Mutations in a nanobody against a DUF6455 domain-containing protein

The starting design was a 116-residue nanobody (VHH) modelled against a largely helical face of a DUF6455 domain-containing protein from Alphaproteobacteria. Structures and outcomes alike were computed, and none was measured in an assay. Numbering is sequential along each chain, not by an antibody scheme.

Target sequence: MMTGTTHKLGDTRRHYWLAVGMADISGADLQRALEEGRITHGDWAGMVERCRGCNWADGCDCWMQTQSAGEATVPRACPNAEMFDAVIGSQSDA

Starting nanobody: EVKLVESGGGLVQPGGSLRLSCAASGSLSNFVFIGWYRQTPGKQRDLVADIYLLGETYYGDSVKGRFTISRDNTKNTVYLQMNSLKPEDTAVYYCYGSDRYRNEYWGQGTQVTVSS

This is the structural model for those sequences.
Amino acid sequence: MMTGTTHKLGDTRRHYWLAVGMADISGADLQRALEEGRITHGDWAGMVERCRGCNWADGCDCWMQTQSAGEATVPRACPNAEMFDAVIGSQSDA
Amino acid sequence: EVKLVESGGGLVQPGGSLRLSCAASGSLSNFVFIGWYRQTPGKQRDLVADIYLLGETYYGDSVKGRFTISRDNTKNTVYLQMNSLKPEDTAVYYCYGSDRYRNEYWGQGTQVTVSS
């Protein structure tokens, strides 16, 4: 961990972007899930941390650039795939 | 076009407090993060604090424990509560945010001066 430099903030910002982008593409409404208590802020912090440890970050970034709104399936390579699936499942009646 | 407008700067004695406000012309939910940088003459802008879309906050080492960032989504405003101010906190404070496409938005800056 680097402190007092842009490296720490840059890593956090990049992986925050990737996680938010994945939520957007998959249809996971993270803000509503937090408001409704279906995930906690700790759950979300864990998701970002898992993303920061992801070996597939460049692939994830590239993959998302080829997607548009309406793609619903989080790739298995995403370390947060199960969490995104759970959020999506909890917001659907089906 | 999103605009960020700071207010609340001024002159304060060491040990005093100030609260900065940053009003956004659009919804705060458009920002992945938004917060504050500061710049002293002859130096680069340094991160003071930011708040992320889902509520996480981060602080620069020199202000941790003294400054608190918060937001009010209904007013589209971000606040920086600055306590126990020191002369080295003297700087122009800029509101700064970035959206999902990494577009950057900077305010005009507000001067904070800590001097006896």

The binder's CDR1 lay against the target's Y16 and W17 through V32, and against R13 and W17 through F33. Target R13 also formed a salt bridge with binder D50 and hydrogen bonds with binder Y37 and Y52. In CDR2, L53 touched the target's V20, L54 sat among its Q31, L34 and W44, and E56 hydrogen-bonded to its Y16 and W44. In CDR3, S98 and R102 rested on target W17, while R100 paired with target D24. Each trial mutated the best design so far, called the incumbent, and was compared with it.

Trial 1. The predicted binding outcome for D99G+R100W was a gain. In CDR3, D99 had only grazed the target's W17, and G99 grazed V20 instead. R100 gave up its salt bridge to target D24, and W100 settled among the target's L30, Q31, L34 and W44, a mostly nonpolar patch that plausibly suits a broad indole ring. The pose shifted: binder V32 moved from target W17 to V20, L54 reached target A45 but lost its backbone hydrogen bond to Y16, and Y101 gained a hydrogen bond to target D29. Neither mutation was tested alone, and both were carried forward.

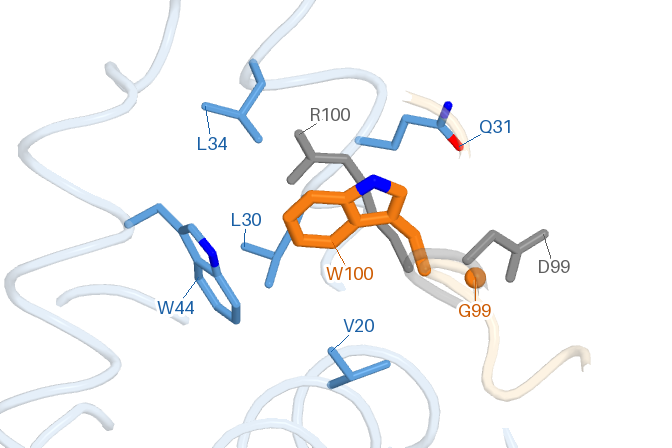
D99G+R100W near target V20, L30, Q31, L34 and W44, with the old binder laid onto the new pose; old side chains are gray, new ones orange and target residues blue. Dashes in these pictures mark polar contacts in a single prediction; the discussion ignores those that don't recur across predictions.

Trial 2. With S29F+L53V+Y96G+Y101N, predicted affinity fell far below the incumbent's. The variant could not be placed reliably on the target. Binder S29, L53 and Y96 had made only faint contacts, whereas Y101 had lain against the target's D29 and Q31 and hydrogen-bonded to both. Losing that tyrosine was one plausible cause, although the other mutations could have disturbed the loops.

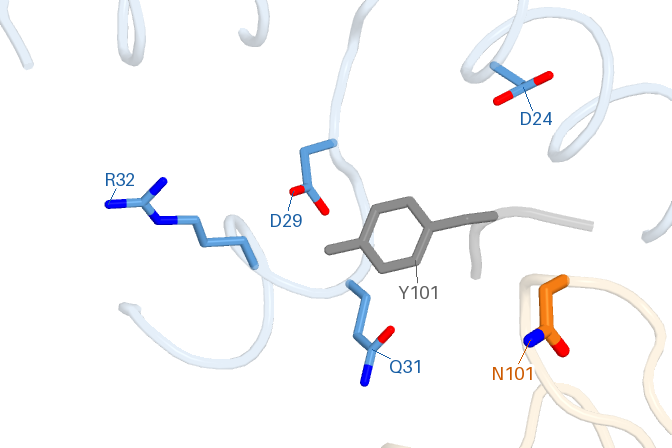
Y101N with target D24, D29, Q31 and R32.

Trial 3. L54H left the nanobody a much weaker binder in the prediction. This CDR2 leucine had nestled against the target's W44 and A45, and with histidine no dependable pose emerged. A flat, polar imidazole was probably a poor replacement for a branched hydrocarbon on that nonpolar surface.

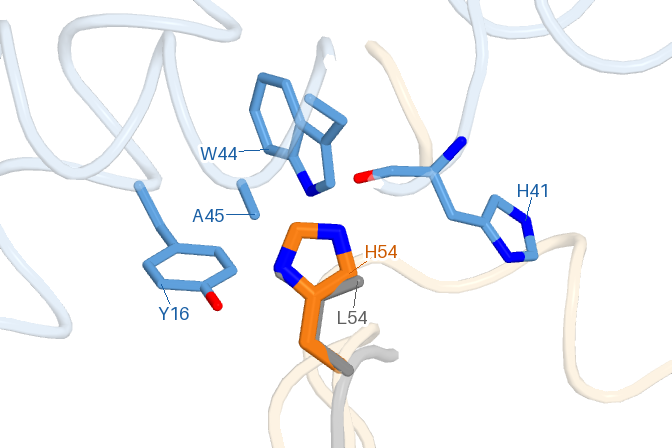
L54H laid onto the earlier design's pose, with target Y16, H41, W44 and A45.

Trial 4. Against the incumbent, the computed outcome for D50E was a wash. The longer CDR2 acid kept the salt bridge to target R13, suggesting that this pairing could absorb an extra methylene. Elsewhere, binder L54 gained contact with target H41, and R102 replaced F33 against target W17. The incumbent kept D50.

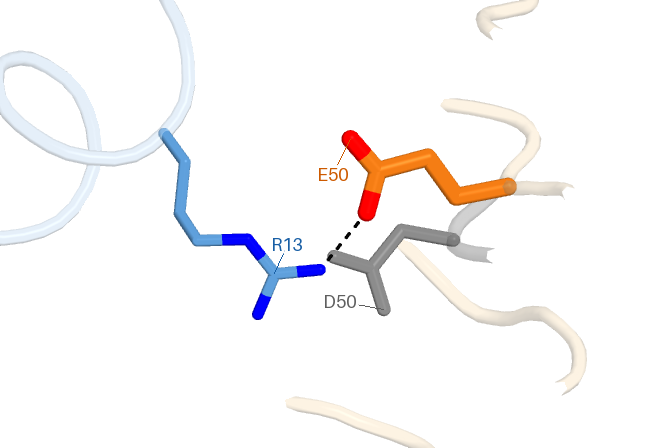
D50E with target R13.

Trial 5. With Y58V, the incumbent's predicted affinity was essentially retained. The CDR2 tyrosine had both touched and hydrogen-bonded to target T12, and valine preserved only the touch. The ring and its hydroxyl therefore seemed to contribute little. The mutation was not carried forward.

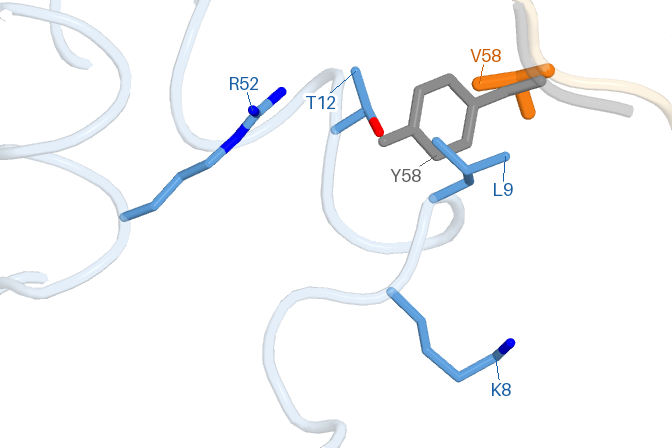
Y58V with target K8, L9, T12 and R52.

Trial 6. V32P+Y52L+L54R+R102K gave a binder expected to be far weaker. Its position on the target was uncertain. In the incumbent, V32 had touched the target's Y16 and V20, Y52 its T12, R13 and Y16, and L54 its W44 and A45, while R102 had paired with D24. A charge at binder position 54 or a proline in CDR1 could each have been disruptive, but their effects could not be separated from the rest.

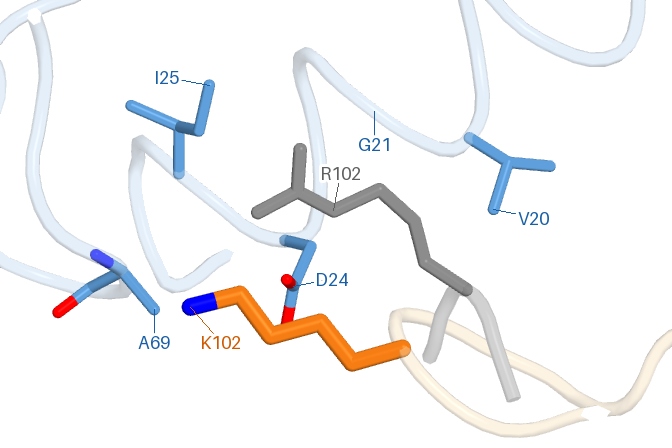
R102K laid onto the earlier design's pose, with target V20, G21, D24, I25 and A69.

Trial 7. The modelled outcome for Y96F+Y101N in CDR3 was a loss. Again the complex had no reliable geometry. Binder Y96, only loosely near the target's R13 and W17, lost just its hydroxyl, whereas asparagine at 101 removed the ring that had lain against target D29 and Q31. Y101N was shared with trial 2, which cast suspicion on it, but both trials also altered Y96.

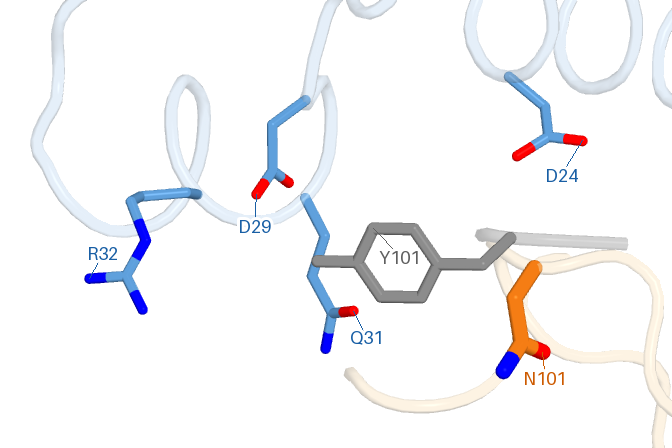
Y101N with target D24, D29, Q31 and R32.

Trial 8. Y52N diminished predicted affinity relative to the incumbent. The CDR2 tyrosine had spanned the target's T12, R13 and Y16, while asparagine reached only Y16. Binder Y37 also lost its hydrogen bond to target R13, and R102 took the place of F33 against target W17. A large ring was apparently useful for covering this stretch of helix.

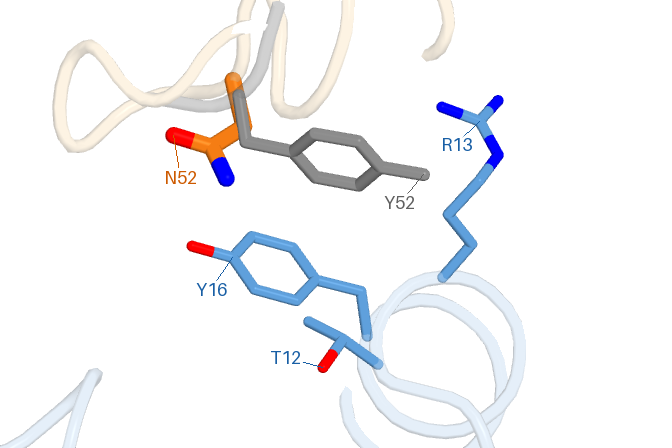
Y52N with target T12, R13 and Y16.

Trial 9. V32G+F33L+Y52L+R102N left a weaker binder by computation. G32 retained only a trace of valine's contact with the target's Y16 and V20. L33 kept the partners of F33, but L52 no longer reached target Y16, and N102 reduced the salt bridge with target D24 to a hydrogen bond. Binder L54 also left target W44, and Y101 lost its hydrogen bonds. A few new contacts with the target's R13 and Y16 evidently did not compensate for these changes, whose individual costs remained unknown.

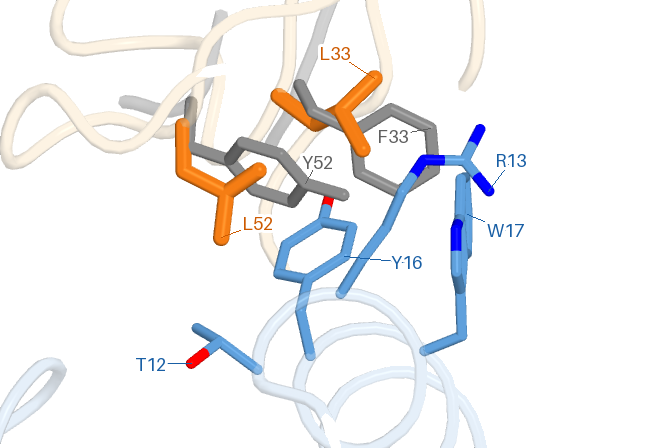
F33L and Y52L with target T12, R13, Y16 and W17.

Trial 10. For S98I, the predicted outcome was a gain over the incumbent. The CDR3 serine had scarcely reached target W17, whereas isoleucine rested against it. A larger nonpolar side chain probably covered the indole better than a small hydroxyl could. Binder R102 also gained contact with W17 as F33 lost it, and binder E56 formed a salt bridge with target R52. S98I joined the incumbent.

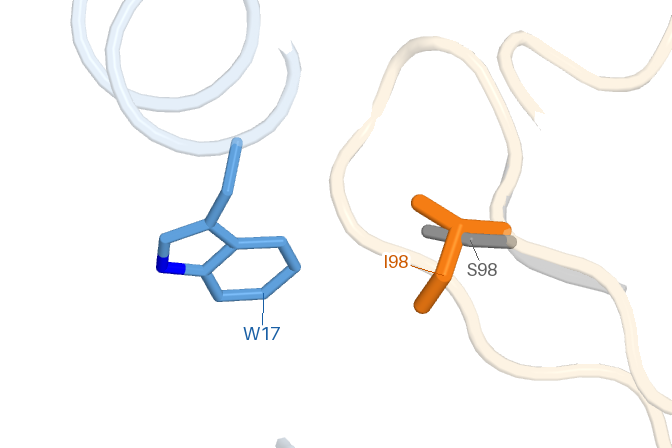
S98I with target W17.

Trial 11. With S29D+V32L+E56D+Y58H, computed affinity improved on the incumbent's. In CDR1, S29 had merely brushed target Q31, but the new aspartate lay against target L34 and hydrogen-bonded to H41. L32 kept valine's contacts with the target's Y16 and V20 and extended to W44. In CDR2, D56 lost the salt bridge to target R52 and most contact with T12, and position 58 had no persistent partner before or after. Binder F33 regained target W17, and L53 reached target H41. The new CDR1 contacts offered a plausible explanation, though no mutation was isolated, and all four were kept.

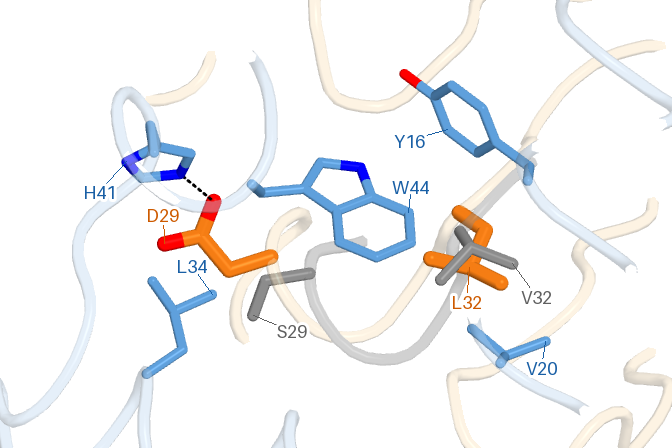
V32L and S29D with target Y16, V20, L34, H41 and W44.

Trial 12. F33Y made the nanobody a weaker binder in the model. The CDR1 phenylalanine had fitted against the target's R13, Y16 and W17, but tyrosine kept only a glancing contact with W17. Binder L53 lost target H41, while D56 gained a hydrogen bond to target T12. Since leucine had preserved the contacts of F33 in trial 9, the site seemed to lack room or a polar partner for the added hydroxyl.

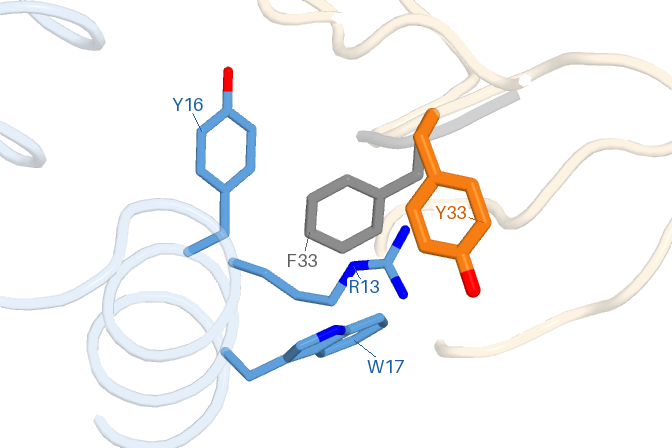
F33Y with target R13, Y16 and W17.

Trial 13. The predicted outcome for R102G was a large loss. The CDR3 arginine had lain against target W17 and formed a salt bridge with D24, and without it no trustworthy pose was found. Glycine removed both the charge and the long side chain and may also have loosened the loop, any of which could have mattered.

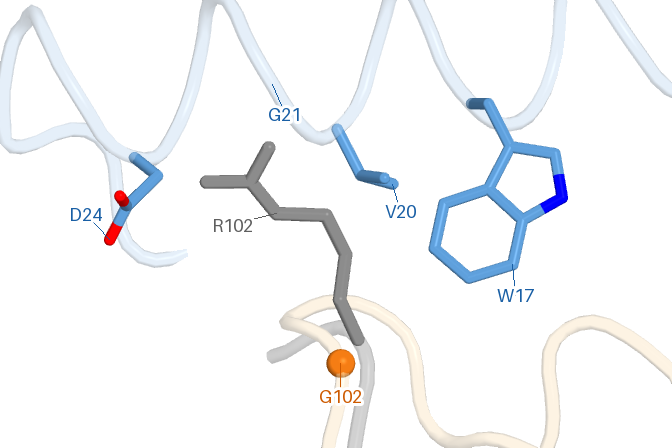
R102G laid onto the earlier design's pose, with target W17, V20, G21 and D24.

Trial 14. With Y96R, expected affinity dropped sharply from the incumbent's. The variant had no well-defined placement. Y96, at the base of CDR3, had only skimmed target R13, so lost contacts did not explain the result. Repulsion between the two arginines or loss of support for the loop were possibilities.

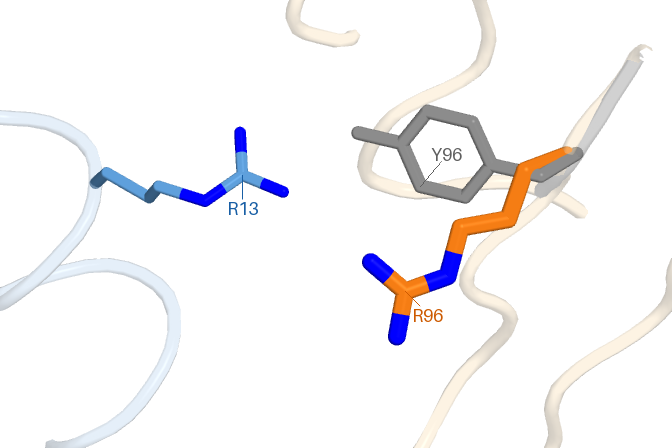
Y96R laid onto the earlier design's pose, with target R13.

Trial 15. L54Y produced a far weaker predicted binder. Leucine had fitted against the target's Y16, W44 and A45, with a backbone hydrogen bond to Y16. The variant adopted a different pose, in which Y54 touched target G42 instead. Together with L54H, this suggested a site poorly suited to rings bearing polar groups.

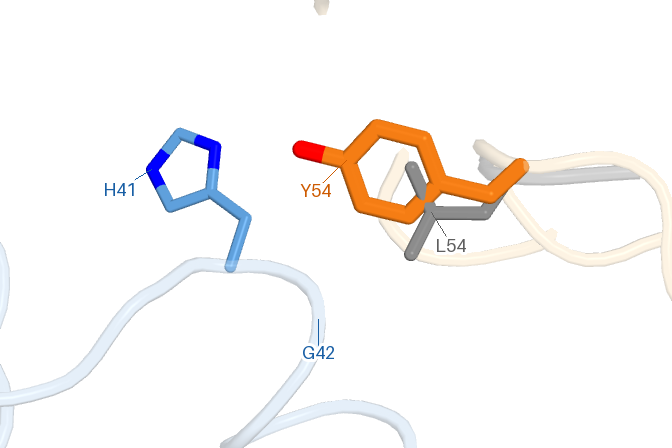
L54Y with target H41 and G42, the old binder laid onto the new pose.

Trial 16. For N30S+F31Y+L54F+Y101K, the computed outcome was a heavy loss. S30 gave up asparagine's hydrogen bond to target Q31, and binder position 31 stayed clear of the target. K101 abandoned the target's D29 and Q31 for a salt bridge with D24. F54 kept leucine's contacts and added target V48, while binder L32 exchanged the target's V20 and W44 for W17, and L53 gained contacts with Y16 and W44. The lost hydrogen bonds or strain from the bulkier F54 may have been responsible, but the contacts did not single out a cause.

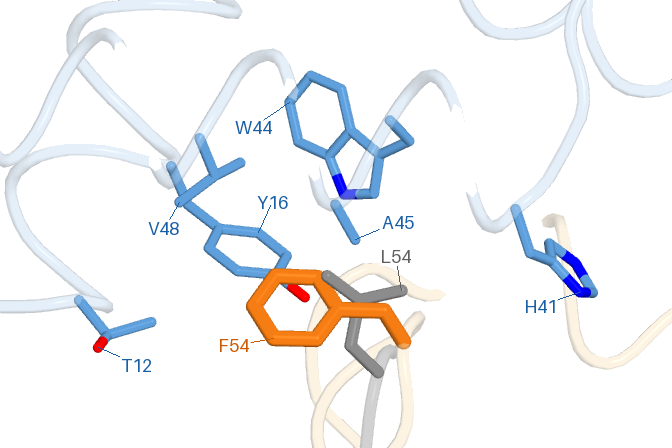
L54F with target T12, Y16, H41, W44, A45 and V48.

Trial 17. I34M raised predicted affinity above the incumbent's. Neither isoleucine nor methionine at this CDR1 position made lasting contact with the target, so the effect was presumably indirect. Binder L32 moved from target V20 to W17, and L53 gained contact with target W44, consistent with a small adjustment of the loops from within the nanobody. The mutation was carried forward.

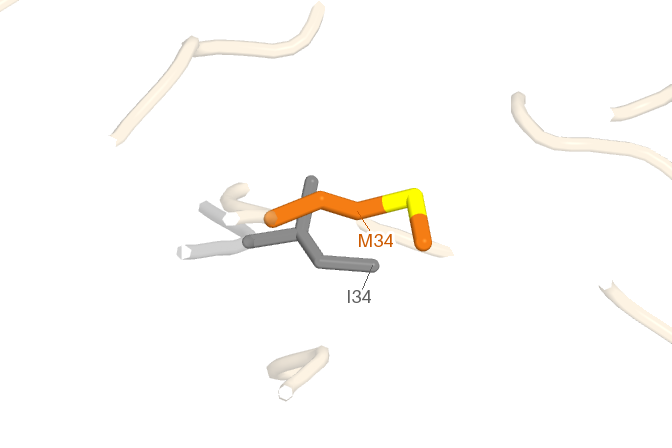
I34M, with no target residue close enough to be drawn.

Trial 18. L32Y+L54M+Y101G+R102N left a binder modelled as much weaker, with no credible pose. L32 had contacted the target's Y16 and W17, L54 its Y16, W44 and A45, Y101 its D29 and Q31, and R102 its W17. The mutations thus disturbed contacts in all three loops at once, and none could be blamed individually.

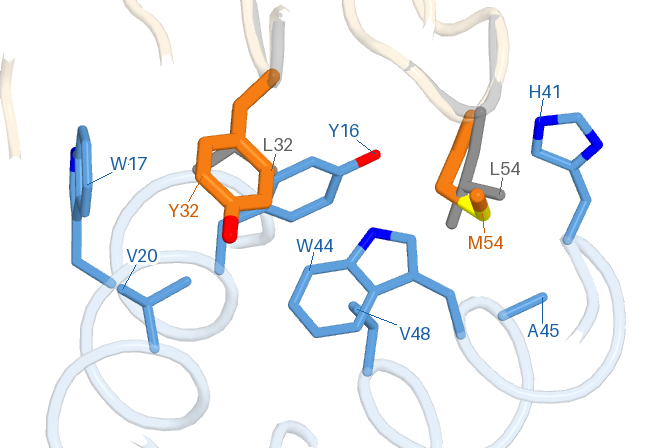
L54M and L32Y laid onto the earlier design's pose, with target Y16, W17, V20, H41, W44, A45 and V48.

The best design overall was that of trial 17, carrying S29D+V32L+I34M+E56D+Y58H+S98I+D99G+R100W. It was predicted to bind far better than the starting design, and its interface was modelled with confidence.

Final nanobody: EVKLVESGGGLVQPGGSLRLSCAASGSLDNFLFMGWYRQTPGKQRDLVADIYLLGDTHYGDSVKGRFTISRDNTKNTVYLQMNSLKPEDTAVYYCYGIGWYRNEYWGQGTQVTVSS

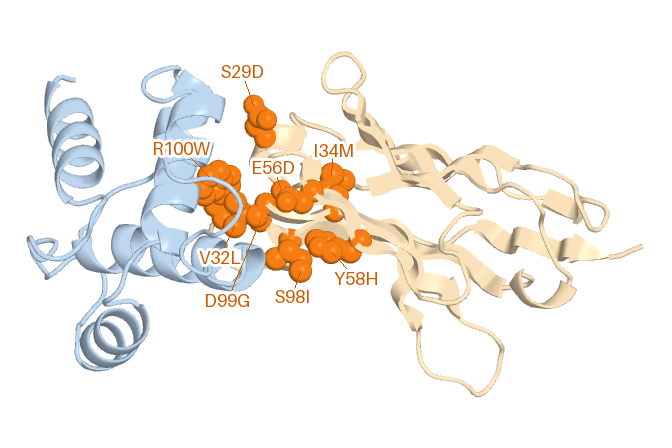
The final complex, with the target pale blue, the binder pale orange and side chains that differ from the start shown as orange spheres.

The predictions favored nonpolar cover for the target's Y16, W17 and W44. On the binder, this meant L32 and F33 against Y16 and W17, isoleucine at 98 against W17, leucines at 53 and 54 against W44, and tryptophan at 100 among V20, L30, Q31 and W44. A large ring at binder position 52 covered the target's T12, R13 and Y16, and methionine at 34 appeared to help indirectly. Support for L32 and W100 came only from combined mutations.

Around this core, the favored design held an acid at binder position 50, where either length served, to pair with target R13. Binder D29 hydrogen-bonded to target H41, N30 to target Q31, and Y101 to target D29. Arginine was preferred at 102, where it finally rested on target W17, while position 58 was tolerant. The single mutations argued against histidine or tyrosine at 54, tyrosine at 33, asparagine at 52, arginine at 96 and glycine at 102. Every variant that replaced L54, Y96, Y101 or R102 was predicted to bind more weakly, although Y101 was never changed alone.